# Nanobody mutations against a STAS/SEC14 domain-containing protein

The starting design was a nanobody that lay along the strands and an adjacent helix of a STAS/SEC14 domain-containing protein from Sphingomonadaceae. All structures and binding outcomes described here were computed, and none came from experiment.

Target: MQTASVHTSPDPSALSSRGVLTIAVDRVQNLIKVVGRGFWSVEHVAAHIREFEAVLIEARRSGQPSRTLVDLRDAPVQAPEVAGMLHTAMCRMYRPPERAAIIVASSLVKMQMKRGFNPATHGVFTSETAAELWLNAYHRAC

Starting nanobody: QVQLQESGGGLVQPGGSLRLSCAASGTTFIFINRGWYRQAPGKERELVASIGSAGNINYAESVEGRFTISRDNVKNTLYLQMNSLKPEDTAMYYCRDFFTESWGQGTQVTVSS

Numbering is sequential along each chain rather than by an antibody scheme, and residues belong to the nanobody unless marked as the target's.

CDR1 ran beside a target strand, with Ile30 and Ile32 making backbone hydrogen bonds to target Val25 and Ile23. Asn33, together with Ser53 and Asn56 of CDR2, hydrogen-bonded to Glu51 on the target helix. In CDR3, Phe99 rested across two target strands, and Glu101 formed a salt bridge with target Arg37. This design served as the first lead.

## Trial 1

Mutating Thr28 to Ile, Phe98 to Leu and Phe99 to Lys was predicted to weaken binding greatly. The variant could not be placed reliably on the target. Ile lacks the hydroxyl with which Thr28 could bond to target Asp26, and Lys put a charge where Phe99 had covered a largely nonpolar patch. Either may have mattered more than the loss of Phe98, which had only grazed target Thr22.

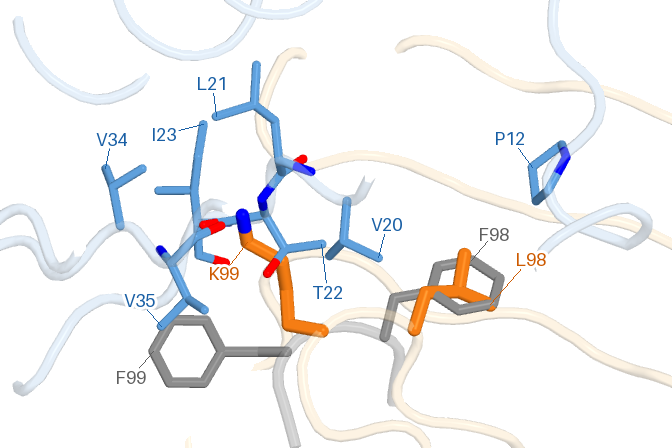
Phe99 to Lys and Phe98 to Leu, overlaid on the earlier pose near target Thr22, Ile23 and Val35, with old side chains gray, new ones orange and target residues blue. Here and below, any dashes link polar atoms that lie close in one sampled model; the discussion ignores those that don't recur across predictions.

## Trial 2

Phe29 to Leu with Phe98 to Tyr was predicted to strengthen binding. Leu29 stayed against target Ala24 and Asp26 but gave up target Lys33, while Tyr98 brushed target Val20 as well as Thr22. The pose shifted, and Asn56 stopped packing against target Glu51. These small changes did not clearly explain the gain. Both mutations were carried forward as the current lead.

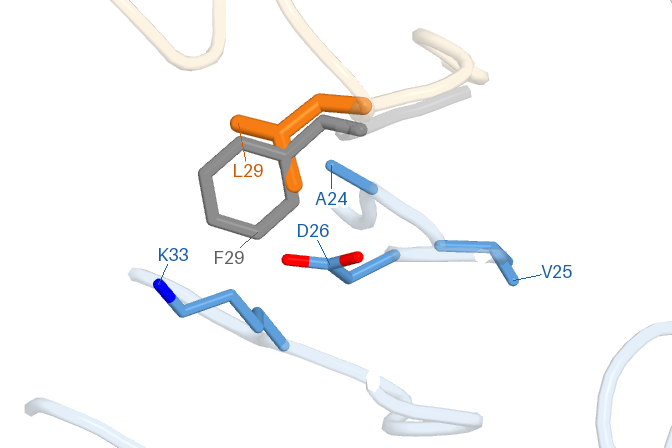
Phe29 to Leu beside target Ala24, Asp26 and Lys33.

## Trial 3

Predicted binding weakened when Ser53 was changed to His and Ala54 to Asn. In a shifted pose, both CDR2 residues left target Glu51: His53 lay against target Ala54 and Val55, and Asn54 hardly reached the helix. Framework Val74 gained a backbone hydrogen bond to target Arg27, which apparently did not make up for losing Ser53's bond to the target Glu51 backbone.

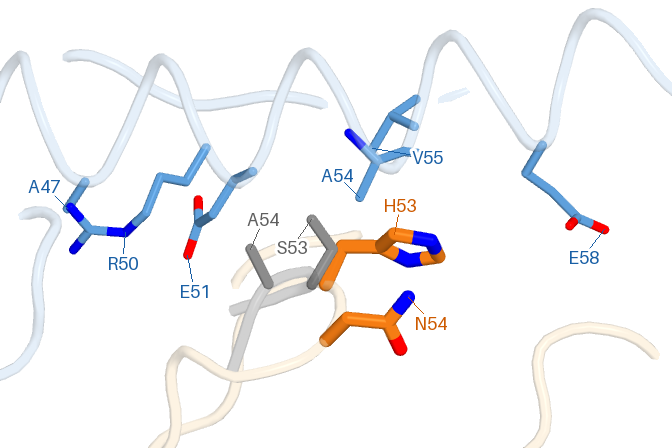
Ser53 to His and Ala54 to Asn near target Glu51, Ala54 and Val55.

## Trial 4

Ser53 to Lys and Arg96 to Tyr left predicted binding about the same, so neither was kept. The pose moved, but Lys53 retained a backbone hydrogen bond to target Glu51 and stretched along the helix to form a salt bridge with target Glu58. An exposed ion pair may add little, since water already solvates both charges. Position 96 had no stable contact before or after.

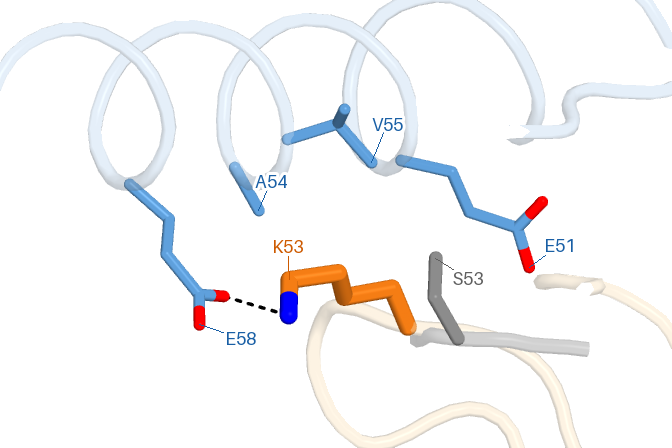
Ser53 to Lys alongside target Glu51, Ala54, Val55 and Glu58.

## Trial 5

The combination of Ala54 to Tyr and Phe99 to Trp was predicted to weaken binding. Trp99 covered the same target residues as Phe, so its larger ring reached nothing new. Tyr54 exchanged packing against target Arg50 and Glu51 for contact with target Ala54 and a hydrogen bond to target Glu58. Asn33 also gained a bond to target Thr22, and the contacts left the cause of the decline unclear.

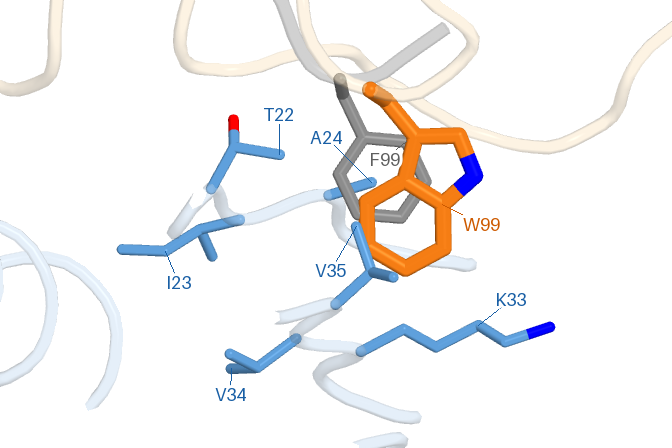
Phe99 to Trp over target Thr22, Ala24, Lys33 and Val35.

## Trial 6

Ile30 to Leu, Arg96 to Tyr and Tyr98 to His together lowered predicted binding. Although the pose shifted, Leu30 kept both the backbone bond to target Val25 and the contact with target Arg27. Tyr96 reached target Pro12, and His98 settled against target Thr22. No major contact was lost, though β-branched Ile generally suits a strand conformation better than Leu.

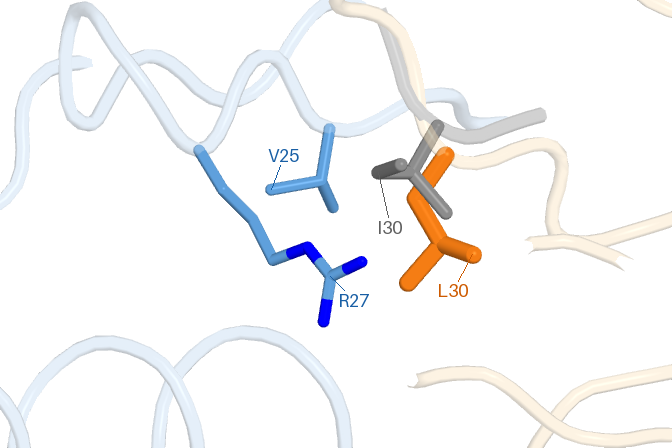
Ile30 to Leu next to target Val25 and Arg27.

## Trial 7

Changing Ala54 to Arg and Phe99 to Tyr made little difference to predicted binding, and the current lead stood. Tyr99 held most of the Phe contacts in a shifted pose, while Tyr98 took over the packing against target Thr22. Arg54 lay against target Ala54, close to the like charge of target Arg61. The strand patch thus appeared to tolerate a second kind of six-membered ring.

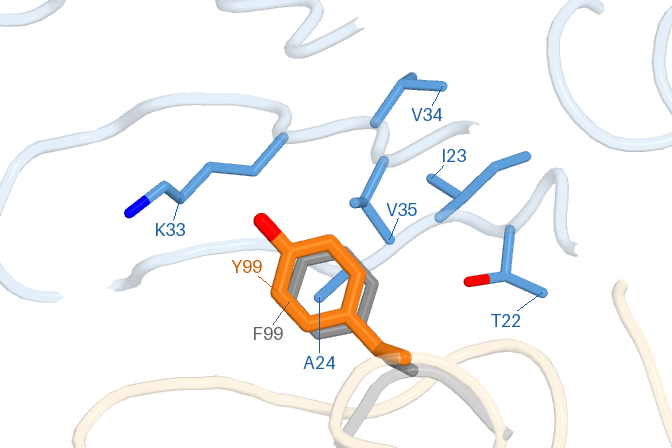
Phe99 to Tyr near target Ile23, Ala24, Lys33 and Val35.

## Trial 8

Gly52 to Pro with Ser53 to Asn was predicted to weaken binding. Pro52, like Gly, only skimmed target Glu51, but Asn53 lost the hydrogen bond to that residue's backbone. As the pose moved, Ile32 left target Val55 and Leu29 picked up target Lys33. Proline's restricted backbone may have kept CDR2 from fitting the helix.

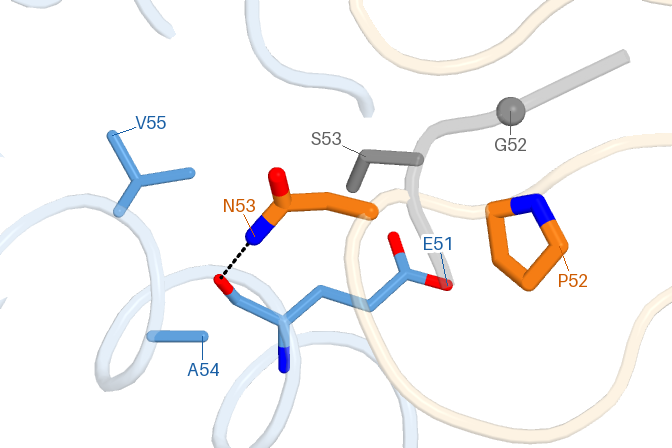
Gly52 to Pro and Ser53 to Asn facing target Glu51, Ala54 and Val55.

## Trial 9

A large drop in predicted binding followed Asn33 to Ser, Ala54 to Gly and Glu101 to Gln. The shorter Ser33 lost the hydrogen bonds to target Ile23 and Glu51, and neutral Gln101 could not keep the salt bridge with target Arg37. The pose shifted, costing Ile32 its backbone pairing and its packing. New contacts, including a Gly54 backbone bond to target Glu51, evidently did not offset these losses.

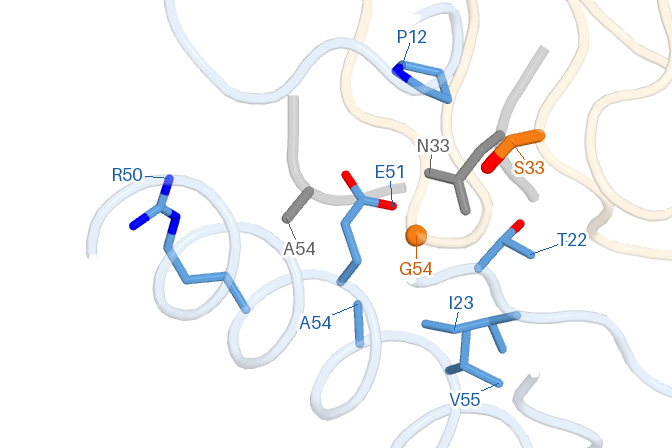
Asn33 to Ser and Ala54 to Gly near target Thr22, Ile23, Arg50 and Glu51.

## Trial 10

Leu29 to Tyr and Gly52 to Gln were predicted to weaken binding sharply. Tyr29 touched more of the target than Leu, adding Val25 and Lys33, while Gln52 moved from target Glu51 to the fringe of target His44. Phe99 lost target Ile23. Added bulk at either position may have pushed the nanobody into this altered pose.

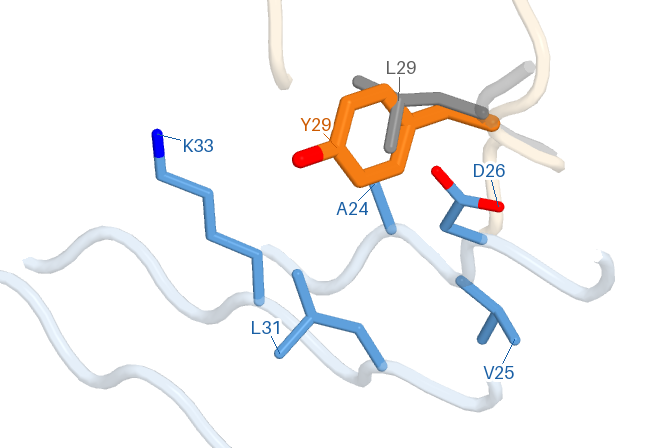
Leu29 to Tyr beside target Ala24, Val25, Asp26 and Lys33.

## Trial 11

With Thr28 changed to Asn and Phe99 to Glu, predicted binding fell steeply. Asn28 still touched target Val28 but no longer bonded to target Asp26. Glu99 hydrogen-bonded to target Thr22 yet lost target Ile23, Lys33 and Val34, and Glu101 added packing against target Arg37. A carboxylate was probably a poor substitute for a ring on this mostly nonpolar surface.

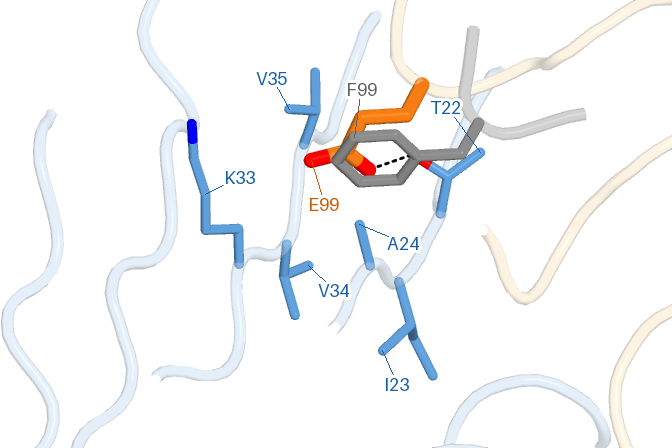
Phe99 to Glu over target Thr22, Ala24 and Val35.

## Trial 12

Asn33 to Arg with Arg34 to Met was predicted to strengthen binding. Arg33 gave up Asn's contacts with target Thr22 and Ile23, but its long, positive side chain formed salt bridges with target Asp11 and Glu51. In the new pose, Leu47, Ser50 and Tyr98 also engaged target Asp11. Position 34 had no stable contact either way, so Arg33 was the likelier contributor, though it was not tested alone. The pair joined the current lead.

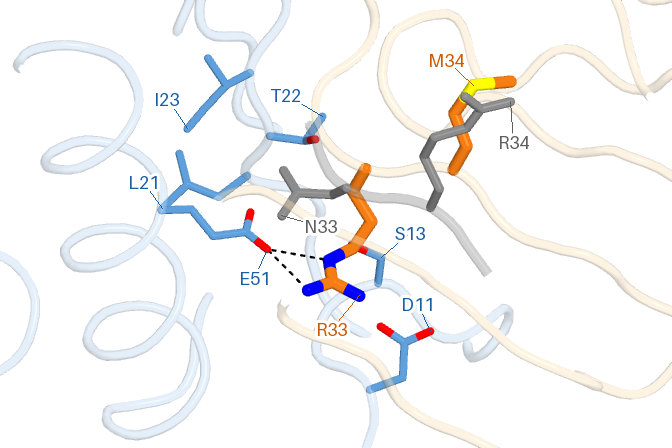
Asn33 to Arg and Arg34 to Met, shown with target Asp11, Ser13 and Glu51.

## Trial 13

Thr28 to Ser and Leu29 to Ile, both conservative mutations, were predicted to weaken binding greatly. No dependable pose emerged. Ser kept a hydroxyl but lacked the methyl group that may have helped Thr28 sit between target Asp26 and Val28. Ile moved the side-chain branch nearer the backbone, which may have disturbed the fit against target Ala24 and Asp26.

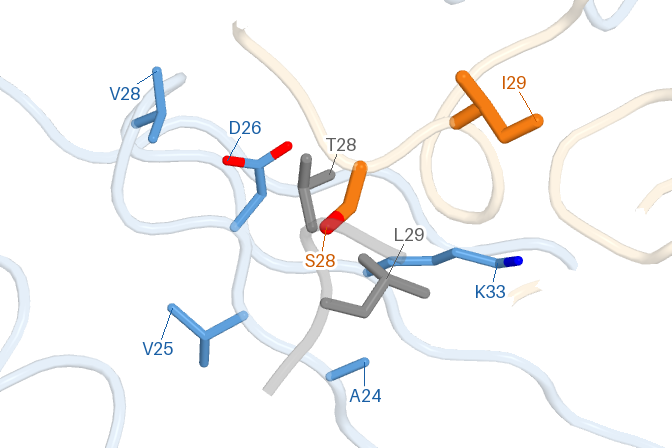
Thr28 to Ser and Leu29 to Ile near target Ala24, Asp26 and Val28.

## Trial 14

Predicted binding was much weaker after Arg33 to Pro and Tyr98 to Asn, and the variant's placement was uncertain. Pro could not reproduce the salt bridges to target Asp11 and Glu51, and may have distorted the backbone next to Ile32. Asn98 was possibly too short to replace Tyr's contacts with target Asp11 and Ser13.

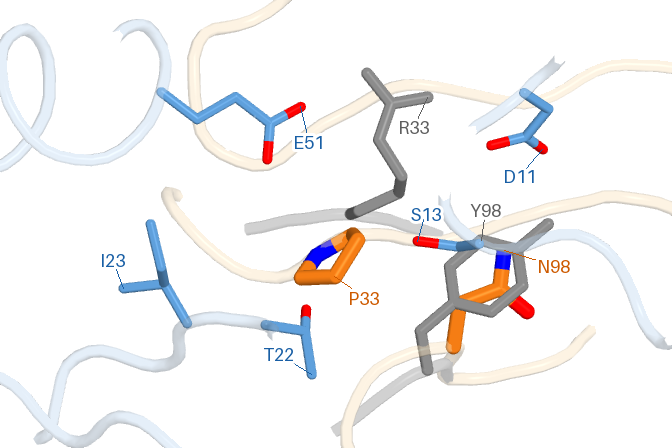
Arg33 to Pro and Tyr98 to Asn, overlaid on the earlier pose near target Asp11, Ser13 and Glu51.

## Trial 15

Ser53 to Gly, Arg96 to Tyr and Tyr98 to Val were together predicted to strengthen binding. The pose shifted and the contacts with target Asp11 disappeared. Val98 instead packed against target Val20 and Thr22 and made a backbone hydrogen bond to target Arg37, against which Glu101 now packed. Gly53 held a backbone bond to target Glu51, Asn56 bonded to the same residue, and Phe31 reached target Ala24. Tyr96 made no lasting contact. Closer seating on the strands may explain the gain, and all three mutations entered the current lead.

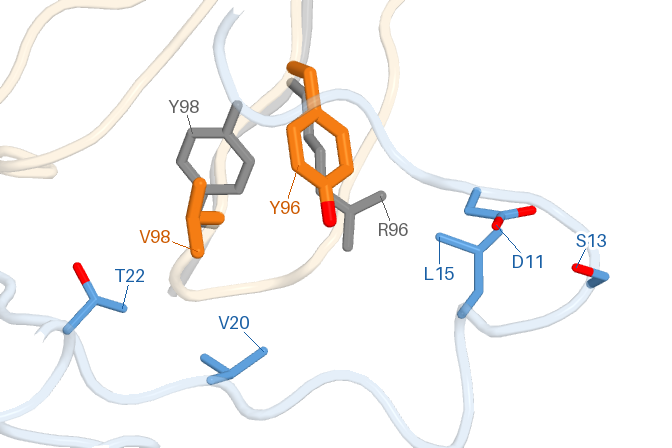
Tyr98 to Val and Arg96 to Tyr, shown with target Asp11, Ser13, Val20 and Thr22.

## Trial 16

Ile30 to Gln with Asn58 to Tyr was predicted to weaken binding severely, leaving no trustworthy pose. Ile30 had paired with target Val25 through its backbone, and Gln may have supported that strand geometry less well. Asn58 had made no stable contact, but an effect of the larger Tyr could not be excluded.

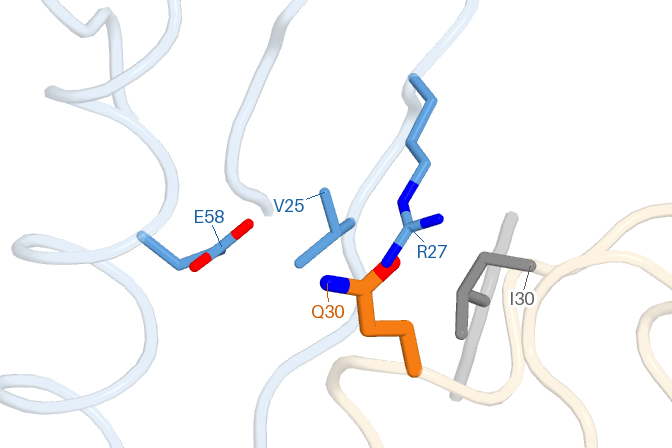
Ile30 to Gln, overlaid on the earlier pose near target Val25 and Arg27.

## Trial 17

Returning Arg33 to Asn while mutating Gly53 to Leu left predicted binding essentially unchanged, and neither was adopted. Asn33 replaced the salt bridge to target Glu51 with hydrogen bonds to it and to target Thr22. Leu53 kept the backbone bond and, like Asn56, packed against target Glu51, while Glu101 lost its packing on target Arg37. Either polar arrangement around the glutamate seemed workable.

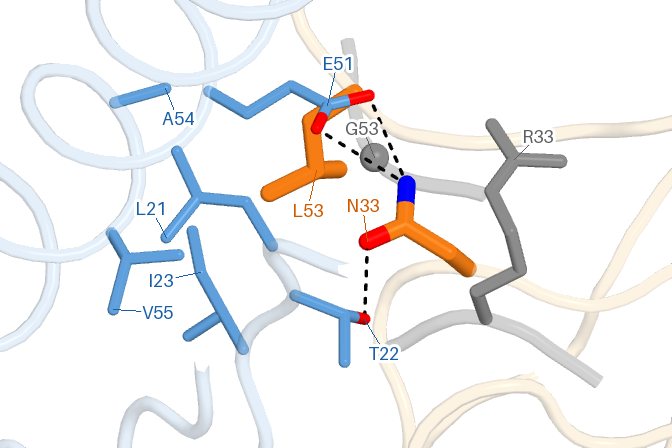
Arg33 to Asn and Gly53 to Leu near target Thr22 and Glu51.

## Trial 18

Thr28 to Leu and Tyr59 to Trp caused a large loss of predicted binding. The complex could not be modelled with confidence. Tyr59 had not held the target, whereas Thr28 had made a hydrogen bond to target Asp26 that a Leu side chain cannot form. That pointed to position 28 without isolating it.

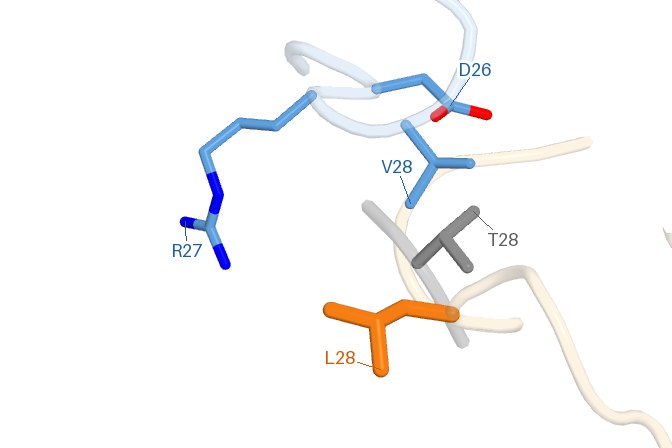
Thr28 to Leu beside target Asp26, Arg27 and Val28.

## The final design

The best design came from trial 15. It had a confidently modelled interface and was predicted to bind far more strongly than the start. It carried Phe29 to Leu, Asn33 to Arg, Arg34 to Met, Ser53 to Gly, Arg96 to Tyr and Phe98 to Val.

Final nanobody: QVQLQESGGGLVQPGGSLRLSCAASGTTLIFIRMGWYRQAPGKERELVASIGGAGNINYAESVEGRFTISRDNVKNTLYLQMNSLKPEDTAMYYCYDVFTESWGQGTQVTVSS

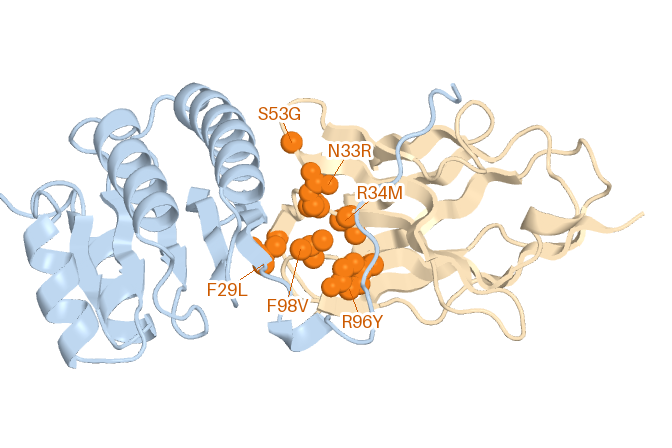
The final complex, with the target pale blue, the nanobody pale orange and side chains that differ from the start as orange spheres.

## What the predictions favor

Because mutations were always combined, the preferences at single positions are inferences. Along the target strand, the predictions favor Ile30 and Ile32 pairing with the backbone of target Val25 and Ile23, preceded by Leu29 and by Thr28 bonded to target Asp26. Every variant that replaced Thr28 fared far worse, even with Ser.

On the strand face, they favor Phe or Tyr at 99, a compact nonpolar Val at 98, and Glu101 opposite target Arg37. At the helix, target Glu51 is best met by Arg or Asn at 33, by Asn56, and by a backbone hydrogen bond involving position 53. Gly, Ser, Lys and Leu all supported that bond, whereas the His and Asn variants lost it.

The predictions argue against a charge at 99, Ser or Pro at 33, replacing Gly52 or Ile30, and adding bulk merely to touch more of the target.